# Fitting a nanobody to a DUF2461 family protein

This site on a DUF2461 family protein from Microcella mixes hydrophobic side chains with charged strands and loops. A binder has to cover the greasy surface without burying charges that lack a partner.

Target sequence: MSSHNLAPAVAWFERVAADNTREFWQRERSAYRSDVSGPFAALLAEVDRDASAWKVYRPHNDTRFGSDRGPLKTFIGALRVEPDGTGRYLQLDARGLLASSGMPFLAPDQLPRWRAALLDTPGSAFASAVERATAAGGTLKSGYPEPLVRAPRGVDPEHPRIVWLRWKGVEVYGRHAADAPDAAAAIRSTWDAGAEVCRWLAEHVGPSALERPRR

Starting nanobody: QVQLQESGGGLVQAGGSLRLSCAASGRTSSLNIMGWFRQAPGKEREFVTAISWSGGSTNYADSVKGRFTISRDNAKNTAYLQMNSLKPEDTAVYYCAGDKGKGMWFLFLADYWGQGTQVTVSS

This is the structural model for those sequences.
């Protein structure tokens, strides 16, 4: 099957970057489905048979933040978040594919649990999970917003895990070429590399109150 | 599609209060989270507070906890932000955000944003 030809989508995003205007959208919108969203949806369905569980983001930017980037996104992304608070993300842009997983935006009720777990016995299990994620090709990174500059209040600045204790989110990610021979396997390998980190997050951090359905 | 419209910003003395509103219109039945962010000049946008649409659960940034209260009126499809004991550090443009997904990841990447309303707290 040629359902994983992502070259037209890469070219689309290159054209948008060069001409991010309403006129471009009016002229080119009929090709968006065939070049971008269709191929992206097909790839997503291959990497996860429950494709309906994913939110695929719309092509339009919200320009009300005073951005001069233009009306169109320069990427297409999809997000799935589990009841345990962990999520997986897939993105396609002019640079190719990006896959990530974790809790990159810890809510205020999650952040104390993240820090408490890192300060106690579970923190050594997290360190081991990170070593295995890295050995499997994943990259651990801080989430958002930017980490604290200093140790959190009440935390020893010399703590062995002080770097992570300053973080406000966490994810394991990887980038892959758009023309990778097996894009679905590449994406899955990044999510598999992050799986133990995500299990640790689910167990010791868990969902925010905002993520749980009532009843 | 959903449209969000903020109102209620303005100039207030330190120690004072303001109430912001965020009215949602359009296909609002699928919204699962609404929240407020703020951005001061030269700083990155920061999370202030959020409320789950279905259950009313809330979350507050530490810097505003105890002073700010988020609430909703489902009949009006409106979220409110009551801001008390305002400080000069609260000066920012306040943005309402909403999304059909649940949780912080969806809210940070929200599909729907208001235009922002200026809050200025004078010392």
């Amino acid at each position: 099957m040629s359902s994983h030809n992502l070259a037209p989508a890469v070219a689309w995003f290159e054209r948008v970057a060069a001409d991010n205007t309403r006129e471009f959208w009016q002229r080119e919108r009929s090709a968006y489905r065939s070049d971008v969203s269709g191929p992206f949806a097909a790839l997503l369905a291959e990497v996860d048979r429950d494709a309906s569980a994913w939110k695929v983001y719309r092509p339009h930017n919200d320009t009300r933040f005073g951005s001069d980037r233009g009306p169109l996104k320069t990427f297409i992304g999809a997000l799935r978040v589990e009841p345990d608070g962990t999520g997986r993300y897939l993105q396609l842009d002019a640079r190719g594919l990006l896959a990530s997983s974790g809790m990159p935006f810890l809510a205020p009720d999650q952040l104390p649990r993240w820090r408490a777990a890192l300060l106690d016995t579970p923190g050594s299990a997290f360190a081991s999970a990170v070593e295995r994620a890295t050995a499997a090709g994943g990259t651990l990174k801080s989430g958002y917003p930017e980490p604290l500059v200093r140790a959190p209040r009440g935390v020893d600045p010399e703590h062995p895990r002080i770097v992570w204790l300053r973080w406000k989110g966490v994810e394991v990610y990887g980038r892959h070429a758009a023309d990778a021979p097996d894009a679905a396997a590449a994406i899955r390998s990044t999510w598999d590399a992050g799986a133990e980190v995500c299990r640790w997050l689910a167990e010791h951090v868990g969902p925010s109150a905002l993520e749980r359905p009532r009843r | 599609q959903v449209q969000l419209q903020e109102s209620g910003g303005g100039l207030v003395q330190a120690g004072g209060s303001l109430r912001l509103s965020c009215a949602a219109s359009g296909r609002t039945s699928s919204l699962n989270i609404m929240g407020w962010f703020r951005q001061a000049p030269g700083k990155e946008r920061e999370f202030v507070t959020a409320i789950s649409w279905s259950g009313g659960s809330t979350n507050y940034a530490d810097s505003v906890k105890g002073r700010f209260t988020i609430s909703r009126d489902n009949a009006k499809n409106t979220a409110y932000l009551q801001m008390n004991s305002l400080k000069p550090e609260d000066t920012a443009v306040y943005y309402c955000a909403g999304d059909k997904g649940k949780g912080m990841w969806f809210l940070f990447l929200a599909d729907y944003w208001g235009q922002g309303t200026q809050v200025t707290v004078s010392s």

All structures and outcomes here were computed, and none was checked by experiment. Numbering runs sequentially along each chain, without an antibody scheme. Each variant was built on and compared with the incumbent, the best design so far.

## S to P at position 57, F to L at 106, Y to F at 112

In the binder, S57 lay against target A209 and hydrogen-bonded to R214, F106 covered target K55, L79 and V81, and Y112 grazed target R58 and D62. Predicted affinity fell sharply. No reliable pose emerged, leaving the cause unclear.

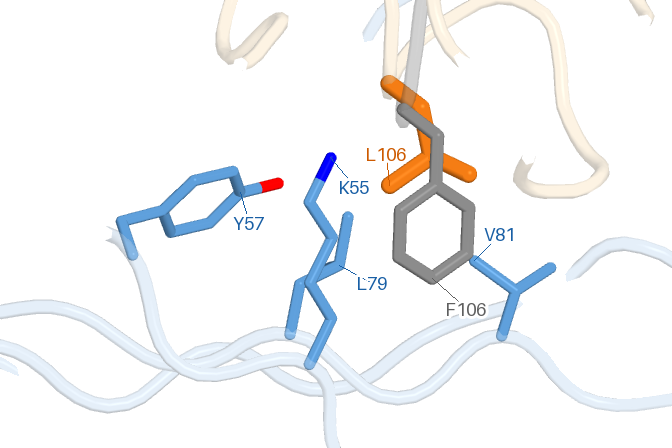
F to L at position 106 near target K55, L79 and V81, with the old side chain gray, the new one orange and target residues blue. The close-ups each come from a single predicted structure, whose polar contacts are dashed; a bond that most other predictions lack is treated as absent in the text.

## D to E at position 99, K to R at 102

Binder D99 formed a salt bridge with target K55, while binder K102 skimmed target V81, L210, E211 and P213. The variant ranked far worse. Although both charges were conserved, the complex could not be modelled with confidence.

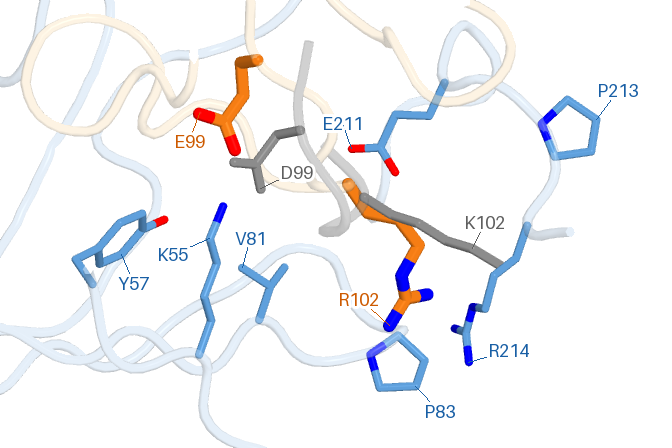
D to E at position 99 and K to R at 102, with target K55, V81 and E211.

## S to G at position 52, F to Y at 106

Binder S52 brushed target L210, and binder F106 rested on target K55, L79 and V81. Predicted affinity rose, making this the incumbent. Glycine still brushed L210, while tyrosine kept the ring's contacts and hydrogen-bonded to the V81 backbone. That bond plausibly helped, though neither change was tested alone.

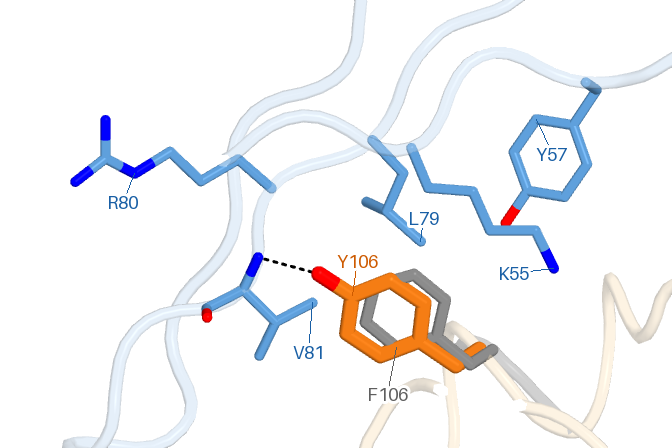
F to Y at position 106, with target K55, L79 and V81.

## S to L at position 57, N to D at 59, Y to F at 112

Binder S57 hydrogen-bonded to the target's A209 backbone. Binder N59 touched target P108, D109 and L210, hydrogen-bonding to D109, and binder Y112 had no steady partner. The variant was expected to be a much weaker binder. Leucine lost the A209 bond, and aspartate put a negative charge beside target D109, a likely source of repulsion.

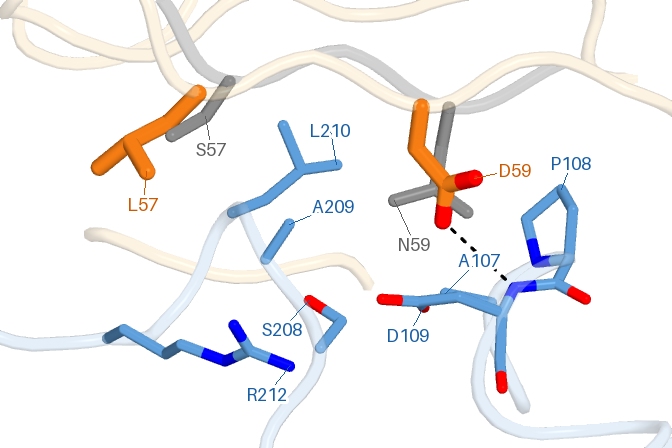
S to L at position 57 and N to D at 59, with target D109, A209 and L210.

## G to L at position 103, F to Y at 108

In the binder's CDR3, G103 lightly touched target L210 and E211, and F108 leaned on target F105. The pair was predicted to be severely damaging. Without a dependable pose, neither change could be singled out.

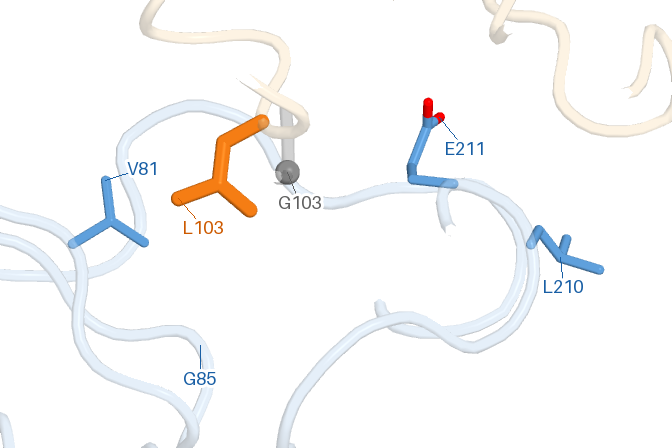
G to L at position 103, with target V81, L210 and E211.

## G to V at position 56, G to H at 103, M to L at 104

Binder G56 had no lasting contact, G103 grazed target L210 and E211, and binder M104 met target F105, A107 and L210. Predicted affinity decreased steeply. Valine found no partner, leucine kept methionine's contacts, and histidine reached target V81. Binder I33 and A50 lost target L210, suggesting that added bulk had shifted the loops.

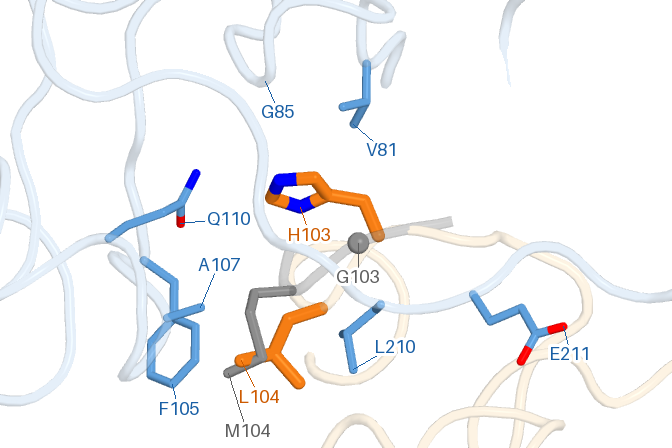
G to H at position 103 and M to L at 104, with target V81, F105 and L210.

## I to V at position 33, D to E at 99

Binder I33, in CDR1, pressed against target L210, and binder D99 paired with target K55. The variant ranked far worse. Glutamate kept the salt bridge, but the shorter valine lost steady contact. That loss may have mattered, although D to E had also appeared in an earlier steep decline.

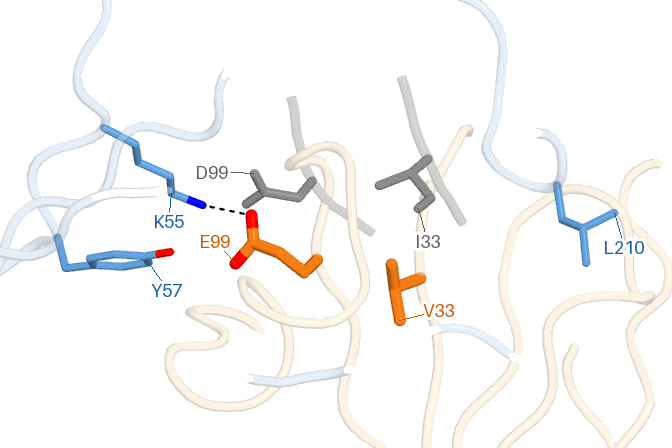
I to V at position 33 and D to E at 99, with target K55 and L210.

## N to M at position 59, K to S at 100, F to W at 108

Binder N59 sat against target P108, D109 and L210, hydrogen-bonding to D109. Binder K100 had no steady partner, and binder F108 touched target F105. Predicted affinity increased, and the variant became the incumbent. Methionine kept those neighbours without the hydrogen bonds, serine grazed target K55, and tryptophan spanned target F105 and P145. Broader hydrophobic coverage may have helped, as may removing a positive charge near K55.

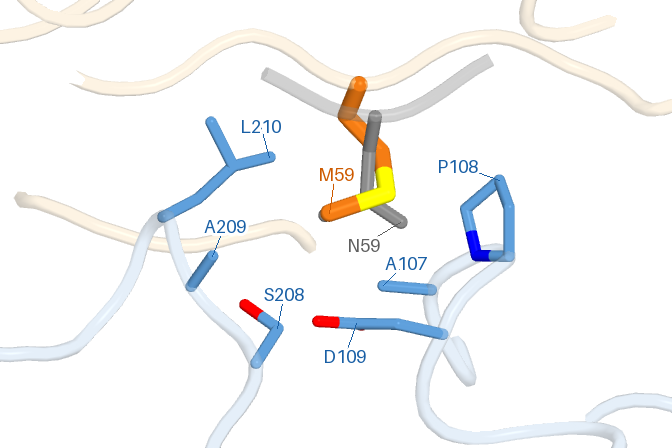
N to M at position 59, with target P108, D109 and L210.

## S to G at position 100, L to P at 109

Binder S100 only brushed target K55, whereas binder L109 lay against target Y57. Predicted affinity fell a long way. No trustworthy pose remained, perhaps because glycine and proline altered the shape of CDR3.

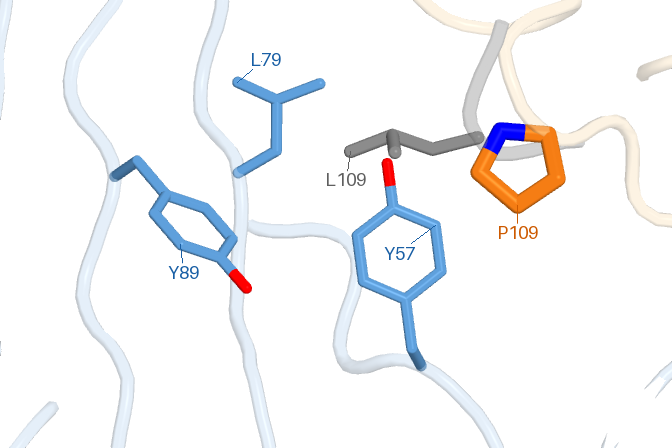
L to P at position 109, with target Y57, L79 and Y89.

## A to L at position 50, Y to R at 106, D to Y at 111

Binder A50 touched target L210, and binder Y106 covered target K55, L79 and V81. Binder D111 paired with K55, touched target Y57 and hydrogen-bonded through backbone to target R58. The changes were predicted to be highly damaging. The pose was uncertain, but removing an acid and adding a base beside K55 would probably be unfavorable.

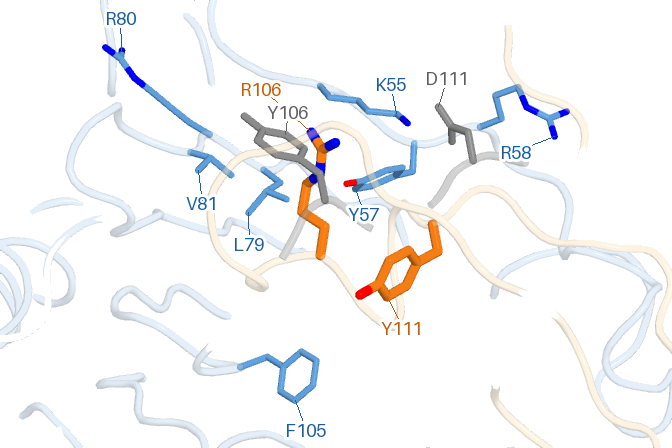
Y to R at position 106 and D to Y at 111, with target K55, R58 and V81.

## W to S at position 108, D to K at 111

Binder W108 covered target F105 and P145, and binder D111 held its salt bridge to target K55. The variant was expected to be a far weaker binder. It gave no credible pose, and both the lost ring and the reversed charge were plausible causes.

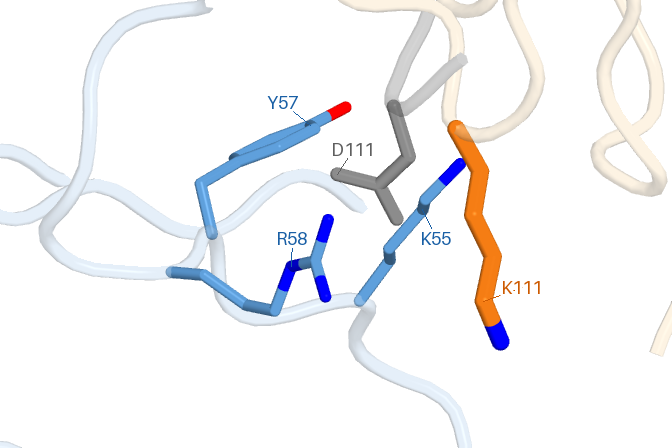
D to K at position 111, with target K55, Y57 and R58.

## S to N at position 57, W to M at 105

Binder S57 skimmed target A209 and L210. Binder W105 nestled among target L79, V81, G87, Y89, P104 and F105. Predicted affinity decreased. Asparagine met L210 and hydrogen-bonded to the target's E211 backbone. Methionine reached target T86 and M103 but lost L79, G87, Y89 and F105, suggesting that it filled this hollow less well than the broad indole.

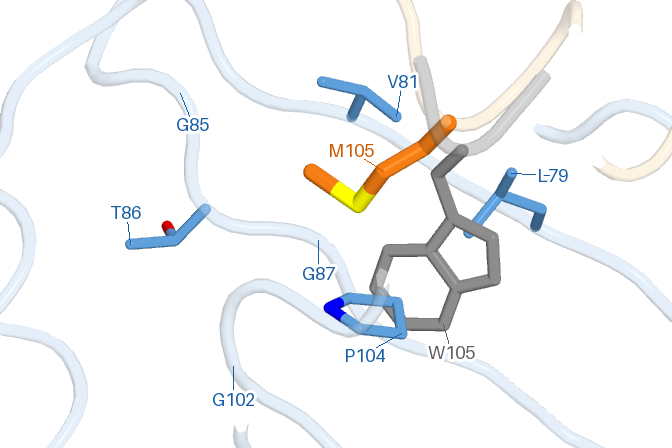
W to M at position 105, with target L79, V81, G87 and P104.

## G to T at position 52, K to T at 102

Binder G52 by then had no steady contact, and binder K102 grazed target L210 and E211. The pair was predicted to be advantageous and was carried forward. T102 remained peripheral, while T52 settled against L210. Better cover of that leucine was the likeliest explanation, though the changes were not separated.

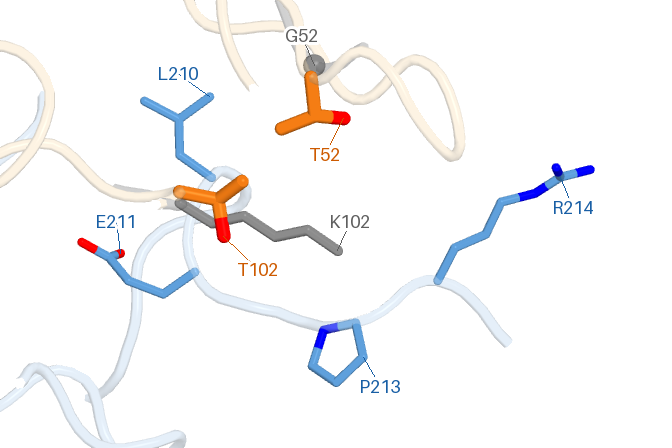
G to T at position 52 and K to T at 102, with target L210 and E211.

## A to Q at position 50, S to F at 100, D to E at 111

Binder A50 met target L210, binder S100 brushed target K55, and binder D111 engaged target K55, Y57 and R58. Predicted affinity dropped sharply. No convincing pose was found; every change added bulk, so crowding was possible.

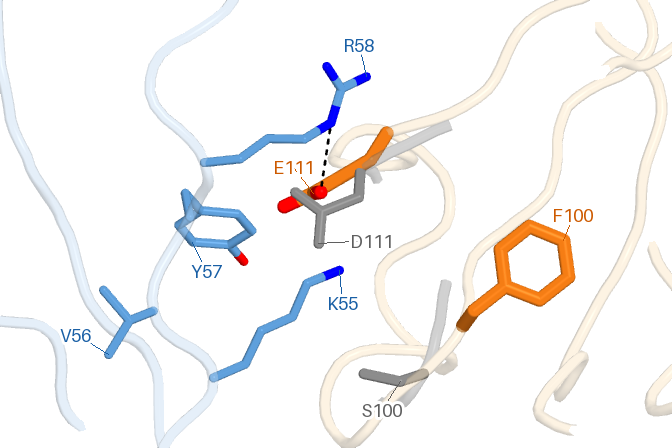
S to F at position 100 and D to E at 111, with target K55, Y57 and R58.

## M to N at position 59, Y to L at 106

Binder M59 contacted target P108, D109, A209 and L210. Binder Y106 covered target K55, L79 and V81, bonding to the V81 backbone. The variant ranked worse. Asparagine regained its D109 hydrogen bonds but lost A209, and leucine lost K55 and the V81 bond. The restored bonds apparently could not offset those losses.

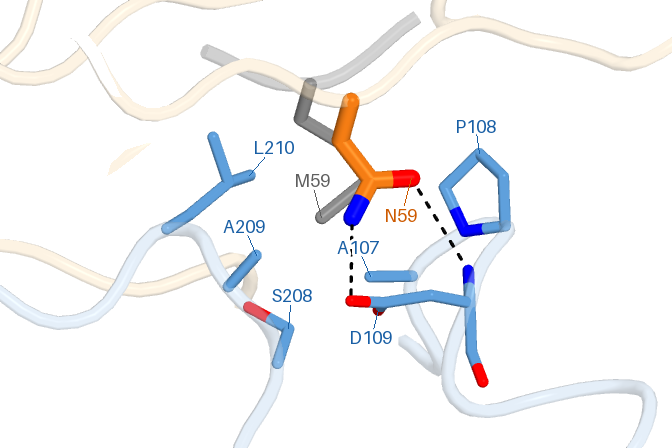
M to N at position 59, with target P108, D109, A209 and L210.

## G to R at position 55, G to Y at 103

Binder G55 lightly touched target R214, and binder G103 skimmed target L210 and E211. Predicted affinity fell heavily. Arginine lay against the like-charged R214, and tyrosine met target V81 and E211, while binder W105 lost target Y89. Repulsion and loop displacement could both have contributed.

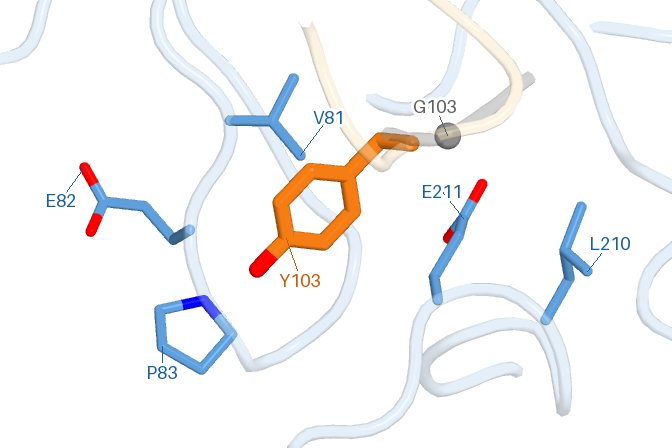
G to Y at position 103, with target V81, L210 and E211.

## The final design

The best design carried T52, M59, S100, T102, Y106 and W108. It ranked far better than the start, with a confidently predicted interface.

Final nanobody: QVQLQESGGGLVQAGGSLRLSCAASGRTSSLNIMGWFRQAPGKEREFVTAITWSGGSTMYADSVKGRFTISRDNAKNTAYLQMNSLKPEDTAVYYCAGDSGTGMWYLWLADYWGQGTQVTVSS

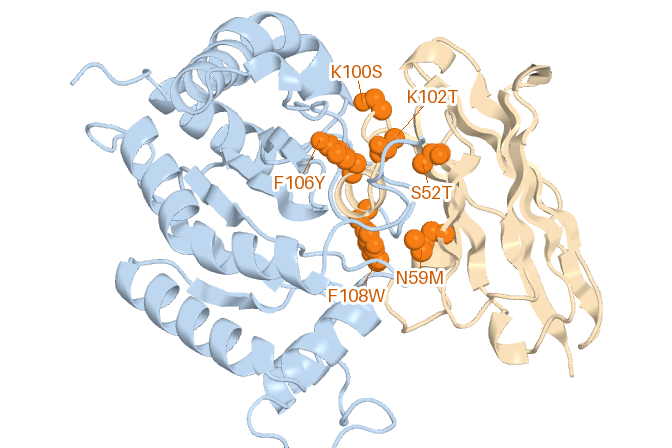
The whole final complex, with the target pale blue, the binder pale orange and side chains that differ from the start as orange spheres.

## What this target wants

The predictions favored an aromatic CDR3: binder W105 in the hollow around target L79, V81 and Y89, binder Y106 bonding to the V81 backbone, and binder W108 across target F105 and P145. Around target L210 they favored uncharged, largely hydrophobic cover from binder I33, A50, T52 and M59. Binder D99 and D111 supplied short acids for target K55, while framework R45, Y95 and W113 lay against target F65.

The predictions disfavored replacing binder G103, shrinking the aromatics, altering either aspartate, and placing like charges beside target D109 or R214. Because changes always came in groups, each of these preferences remains an inference.